Fitting an antibody to the aromatic and charged surface of guanylate kinase

This site on guanylate kinase from Enterobacterales poses a mixed chemical problem. Aromatic rings on helices and strands lie near acidic and basic side chains, so an antibody has to cover greasy surface while providing partners for the polar groups it buries. All structures and binding outcomes described here were predicted by computation, and none was measured.

Target sequence: MPNKMILIISGPSGAGKNTCIKQILKKCSDARFITPFTTRTKRHDETNDKDYHFISHDDFLKSYNKKEIIDWDYTLNNYYGFFKTDFENDSNILITHALAKMALRMKSNQLKNCITIFIEPLDVKETQQRITLRDHSKKDLEIRLQHGVDELVHKNLFDYSFISFSSQDTANDIVALIEDLKKS

Starting antibody variable domains: VH: EVQLVESGGGLVRPGRSLRLSCTVSGFTVRYHAMSWVRQAPGKGLEWISFIEISEDGDTKEYAASVKGRFTISRDDSKNIAYLQMNSLKTEDTAVYYCTRRAKGVDLFSRGFAFDVWGQGTTVTVSS VL: DIQMTQSPSSLSASVGDRVTITCRTSQDVVGMLAWYQQKPGKAPKLLIFDVTNLHTGVPSRFSGSGSGTVFTLTISSLQPEDFAAYYCQQSVFGKFTFGQGTRLEIK

Antibody residues carry H: for the heavy chain or L: for the light chain, numbered sequentially along each chain. Residues without a prefix belong to the target. In the starting model, the light chain covered an aromatic patch including Phe60, Tyr64, Trp72 and Tyr79, while CDR-H3 reached Asp71, Lys101, Arg105 and Asp150. Each candidate was built from the best design so far and compared with it.

The swap L:p.Val30Asn, in CDR-L1, was predicted to weaken binding. The valine had rested against Phe60, Tyr64 and Trp72, and with asparagine the antibody could not be placed reliably. A polar amide was probably a poor match for those rings, and the swap was dropped.

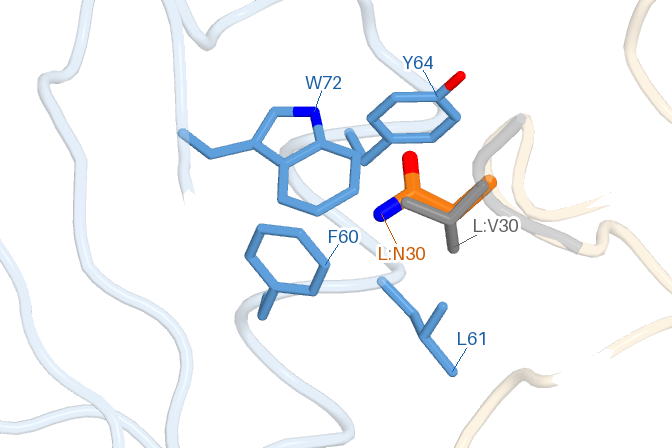
L:p.Val30Asn laid onto the earlier design's pose near Phe60, Leu61, Tyr64 and Trp72, with the old side chain gray, the new one orange and target residues blue. These views use one predicted model apiece and draw its polar contacts as dashes; the discussion ignores those that don't recur across predictions.

At the same position, L:p.Val30Met was predicted to strengthen binding. Methionine kept the valine's contacts and also reached Tyr79, which L:Met32 stopped touching. Its longer, flexible, nonpolar side chain seemed to fill the space among the rings better. This candidate became the best design so far.

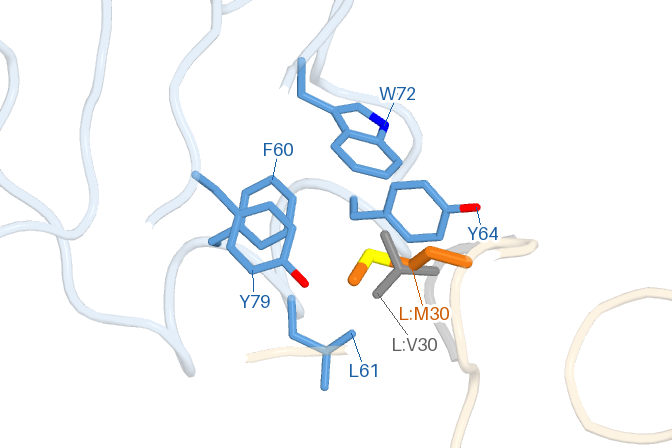
L:p.Val30Met with Phe60, Leu61, Tyr64, Trp72 and Tyr79.

Predicted binding weakened sharply with H:p.Arg110Ile/L:p.Gly94Val. In CDR-H3, the arginine had formed a salt bridge with Asp71 and both packed against Trp72 and hydrogen-bonded to its backbone. In CDR-L3, the glycine backbone had bonded to Tyr74. The candidate gave no trustworthy pose and was discarded. Isoleucine cannot replace arginine's polar bonds, but the two swaps' effects could not be separated.

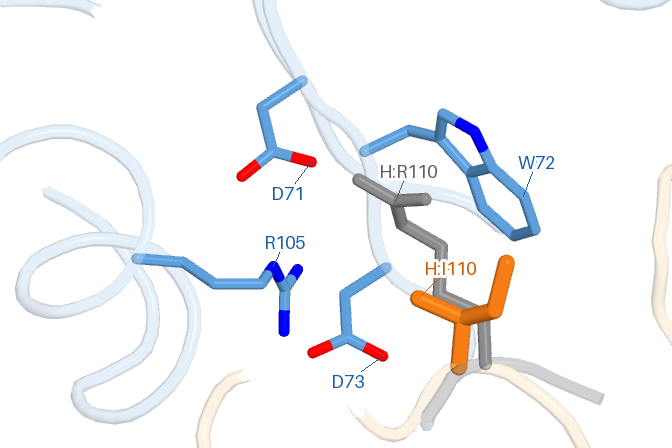
H:p.Arg110Ile with Asp71, Trp72, Asp73 and Arg105.

The pair H:p.Asp56Val/L:p.Phe93Ile was also expected to weaken binding. The CDR-H2 aspartate had touched Leu76, while the CDR-L3 phenylalanine had lain against His57, Leu61 and Tyr79, with a backbone hydrogen bond to Tyr79. Again no dependable pose emerged. Losing the broad ring may have hurt, although either swap could have been responsible, and neither was kept.

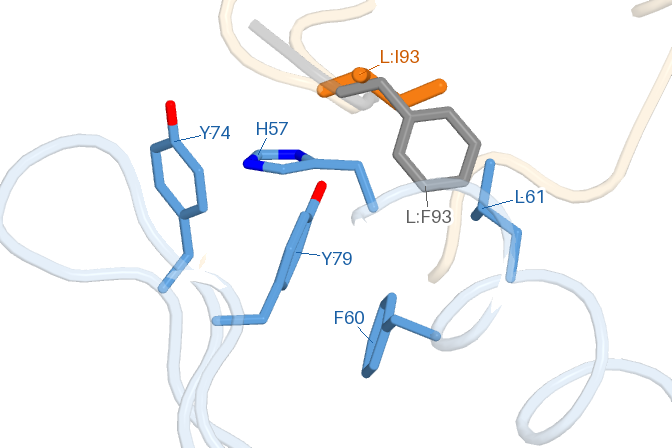
L:p.Phe93Ile with His57, Phe60, Leu61, Tyr74 and Tyr79.

Weaker binding was predicted for L:p.Asp28Gly. This CDR-L1 aspartate had only grazed Tyr64 and Asn65, and glycine made no lasting contact. So small a loss hardly explained the result, though glycine may have loosened the loop. The aspartate stayed.

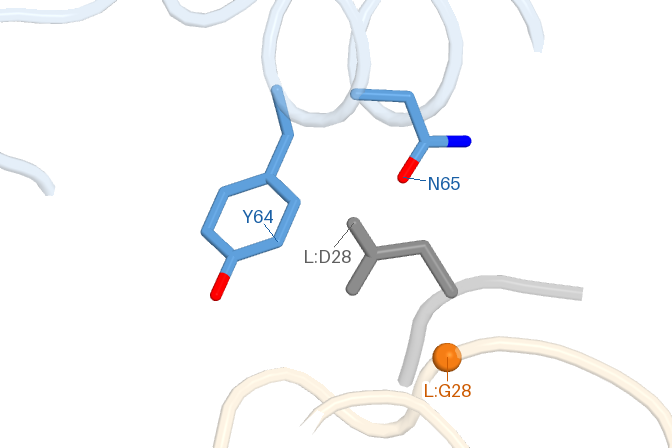
L:p.Asp28Gly with Tyr64 and Asn65.

In CDR-H3, H:p.Gly104Ser was predicted to strengthen binding greatly. Glycine had only brushed Lys101, whereas serine bonded to it through the backbone. H:Arg100 gained a hydrogen bond to Gln146 and H:Lys103 engaged Leu145, although H:Ser109 lost its bond to Lys101 and H:Phe112 left Tyr74. Because serine restricts the backbone more than glycine does, it may have settled the loop into a favorable shape. The swap was carried forward.

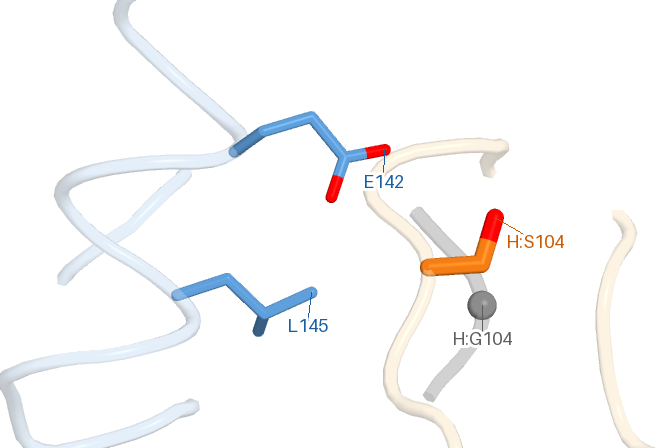
H:p.Gly104Ser with Glu142 and Leu145.

Further along that loop, H:p.Ser109Asn left predicted binding about the same. Asparagine made a backbone hydrogen bond to Lys101, which serine had been scarcely touching, but the bond from H:Arg100 to Gln146 and the contact between H:Phe108 and Asn109 disappeared. Gains and losses apparently balanced, and serine was retained.

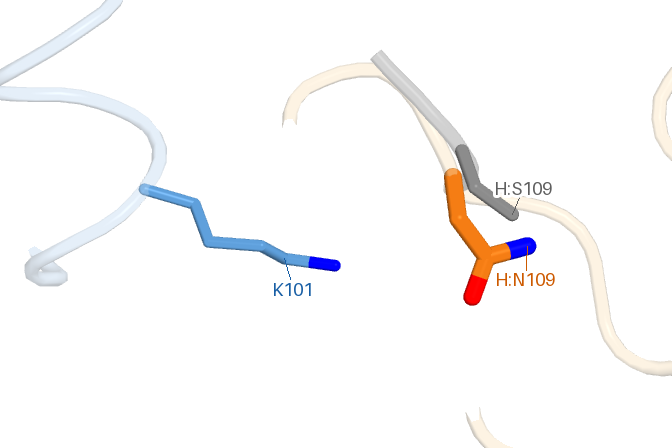
H:p.Ser109Asn with Lys101.

The candidate L:p.Gly94Pro was predicted to weaken binding. Proline packed against His57 but gave up the glycine's backbone hydrogen bond to Tyr74. Heavy-chain contacts also rearranged, with H:Glu52 now bonding to Tyr74. Proline's rigid ring and missing backbone NH plausibly suited this spot poorly, and it was set aside.

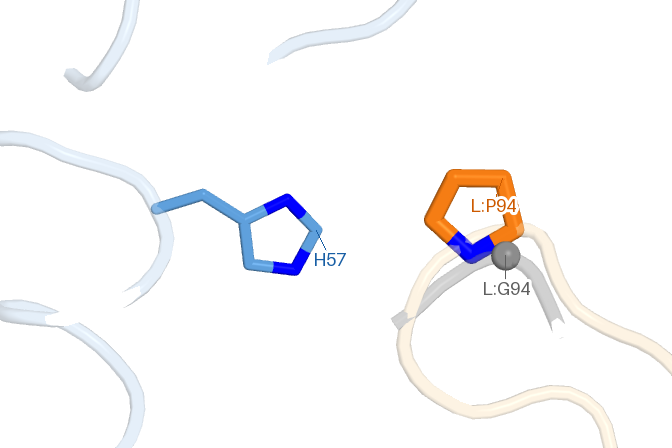
L:p.Gly94Pro with His57, the old binder laid onto the new pose.

With H:p.Lys103Pro, the prediction was for much weaker binding. This CDR-H3 lysine had formed a salt bridge with Asp150, packed against Leu145 and hydrogen-bonded to that residue's backbone. Proline held no stable contact, and new bonds to Lys101 from nearby serines did not compensate. Both the lost charge and the constrained backbone could have contributed, so lysine remained.

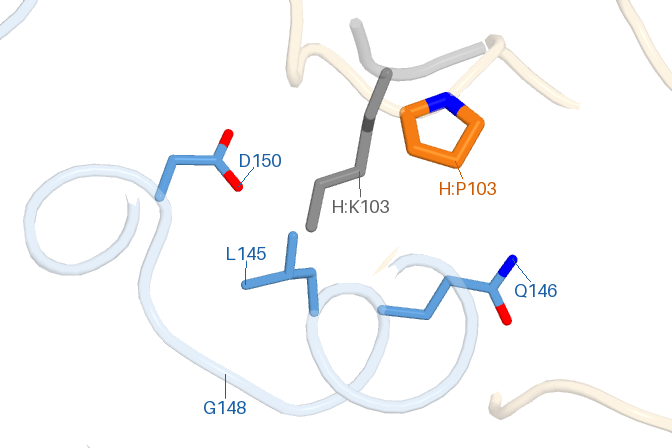
H:p.Lys103Pro with Leu145, Gln146, Gly148 and Asp150.

Together, H:p.Glu55Phe/L:p.Met32Leu were predicted to strengthen binding. The CDR-H2 glutamate had lacked a steady partner, but phenylalanine lay against Leu76, Asp140, Ile143 and Arg144 and made a backbone hydrogen bond to Asn77. In CDR-L1, leucine kept the methionine's contact with Trp72 but not with Tyr74. The pose shifted, and H:Arg30 gained a salt bridge with Glu142. Covering the nonpolar Leu76 and Ile143 was a plausible benefit, but neither swap was tested alone. Both entered the best design so far.

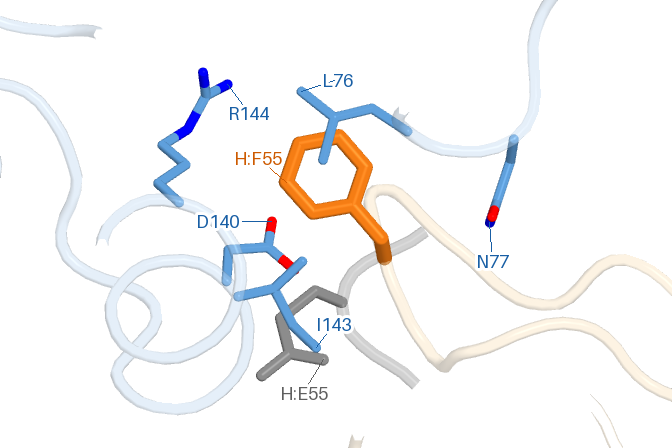
H:p.Glu55Phe with Leu76, Asn77, Asp140, Ile143 and Arg144, the old binder laid onto the new pose.

Next, H:p.Phe55Leu made little difference to predicted binding. Leucine still touched Leu76, Asp140 and Ile143, and packed against Asn77 instead of bonding to it. It no longer reached Arg144, which formed a salt bridge with H:Asp56. This suggested that an aromatic ring was not essential here, though phenylalanine was kept.

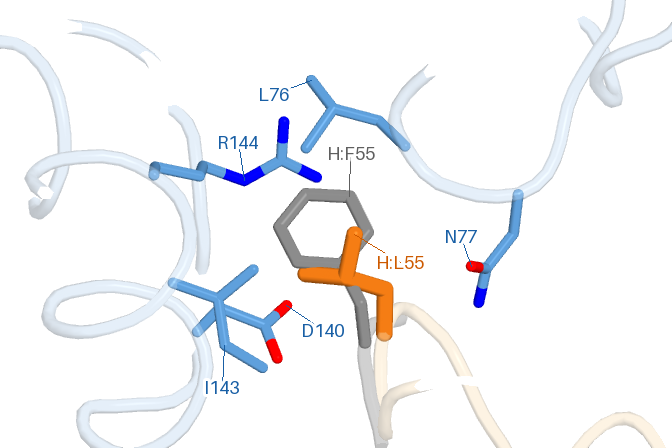
H:p.Phe55Leu with Leu76, Asn77, Asp140, Ile143 and Arg144.

Predicted binding was essentially unchanged by L:p.Asp28Leu. Aspartate by now rested on Tyr64, and leucine touched both Tyr64 and Asn65. Taken with the glycine result, this implied that having a side chain mattered more than its charge. The swap was not adopted.

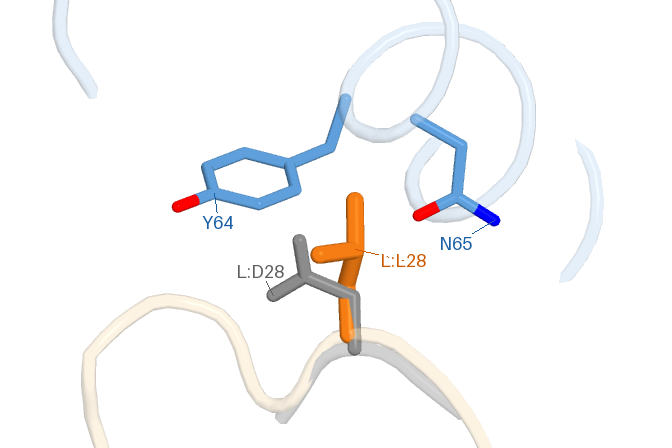
L:p.Asp28Leu with Tyr64 and Asn65.

The swap L:p.Met30Phe was expected to weaken binding. Methionine had been touching Phe60, Leu61 and Tyr64, and phenylalanine traded Phe60 for Asn65. L:Asp28 lost Tyr64, while L:Phe93 lost its contact with Phe60 and its bond to Tyr79. The rigid ring probably fitted less well and disturbed its neighbors, so methionine stayed.

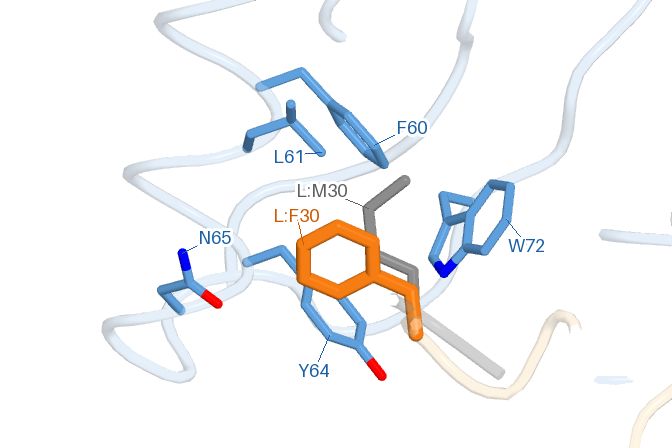
L:p.Met30Phe with Phe60, Leu61, Tyr64, Asn65 and Trp72.

Back in CDR-L3, L:p.Gly94Asn was predicted to strengthen binding. In the current pose, glycine had made only a glancing contact with Tyr79, whereas asparagine hydrogen-bonded to Tyr74. That bond may have outweighed the accompanying loss of the salt bridge between H:Arg30 and Glu142. Asparagine was carried forward.

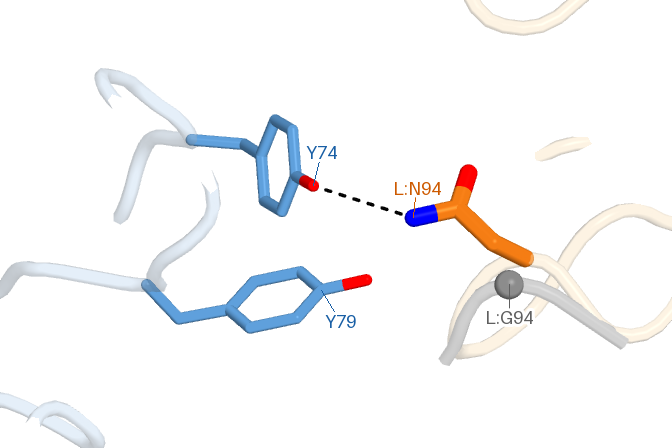
L:p.Gly94Asn with Tyr74 and Tyr79.

For H:p.Phe108Leu/L:p.Asn94Arg, the computation pointed to weaker binding. The CDR-H3 phenylalanine had packed against Arg105, which leucine hardly reached, and H:Asp106 lost a backbone bond to Lys101. Arginine preserved the asparagine's hydrogen bond to Tyr74. An aromatic ring is a good partner for the target's Arg105, so its removal may have been costly, but the added light-chain bulk and charge could also have mattered. Neither swap was kept.

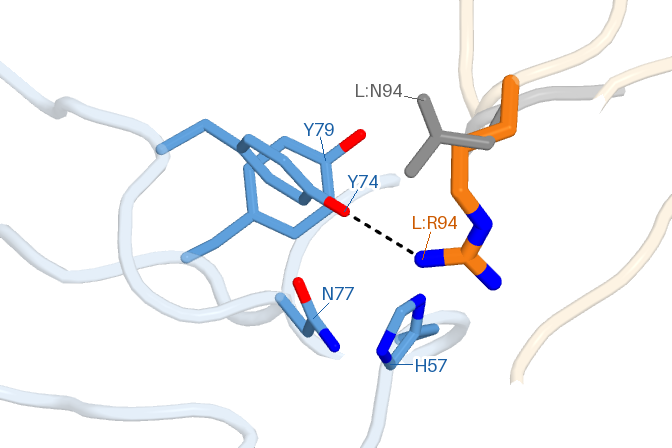
L:p.Asn94Arg with His57, Tyr74, Asn77 and Tyr79.

In CDR-H3, H:p.Val105Thr was predicted to be about neutral for binding. Threonine, similar in shape to valine, kept both the packing against Val153 and the backbone bond to His154. Its hydroxyl brought no evident benefit, and valine stayed.

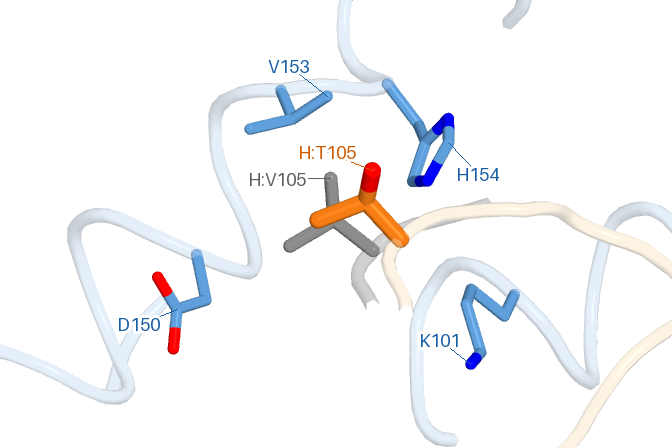
H:p.Val105Thr with Lys101, Asp150, Val153 and His154.

The best design overall combined H:p.Glu55Phe/H:p.Gly104Ser/L:p.Val30Met/L:p.Met32Leu/L:p.Gly94Asn. It was predicted to bind far more strongly than the starting antibody, with a confidently modelled interface.

Final sequence: VH: EVQLVESGGGLVRPGRSLRLSCTVSGFTVRYHAMSWVRQAPGKGLEWISFIEISFDGDTKEYAASVKGRFTISRDDSKNIAYLQMNSLKTEDTAVYYCTRRAKSVDLFSRGFAFDVWGQGTTVTVSS VL: DIQMTQSPSSLSASVGDRVTITCRTSQDVMGLLAWYQQKPGKAPKLLIFDVTNLHTGVPSRFSGSGSGTVFTLTISSLQPEDFAAYYCQQSVFNKFTFGQGTRLEIK

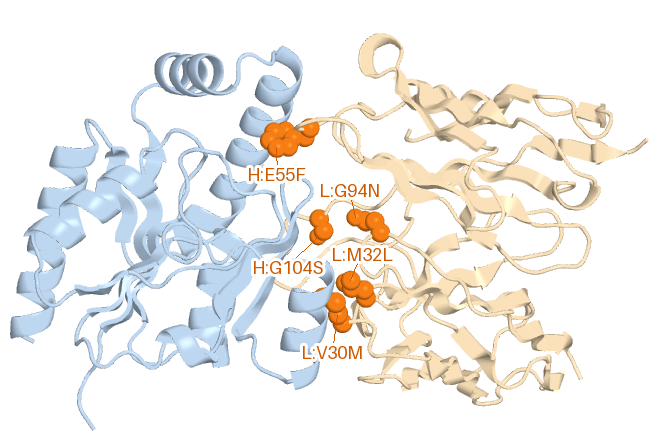
The whole final complex, with the target pale blue, the antibody pale orange and the side chains that differ from the start as orange spheres.

On the light chain, the predictions favored flexible, nonpolar L:Met30 against Phe60, Leu61, Tyr64 and Trp72, and hydrogen-bonding L:Asn94 beside Tyr74. On the heavy chain, they favored small, polar H:Ser104 with its backbone bond to Lys101, and long, positive H:Lys103 opposite Asp150. Phenylalanine or leucine served about equally at H:55 over Leu76 and Ile143, as did valine or threonine at H:105 and aspartate or leucine at L:28.

The predictions also supported keeping H:Arg110 at Asp71 and Trp72, H:Phe108 on Arg105 and L:Phe93 by Tyr79, though these were changed only alongside other swaps. They argued against asparagine or phenylalanine at L:30, glycine at L:28, and proline at H:103 or L:94. Overall, the modelled target favored well-fitted nonpolar side chains on its greasy patches, with CDR-H3 keeping its salt bridges and backbone hydrogen bonds.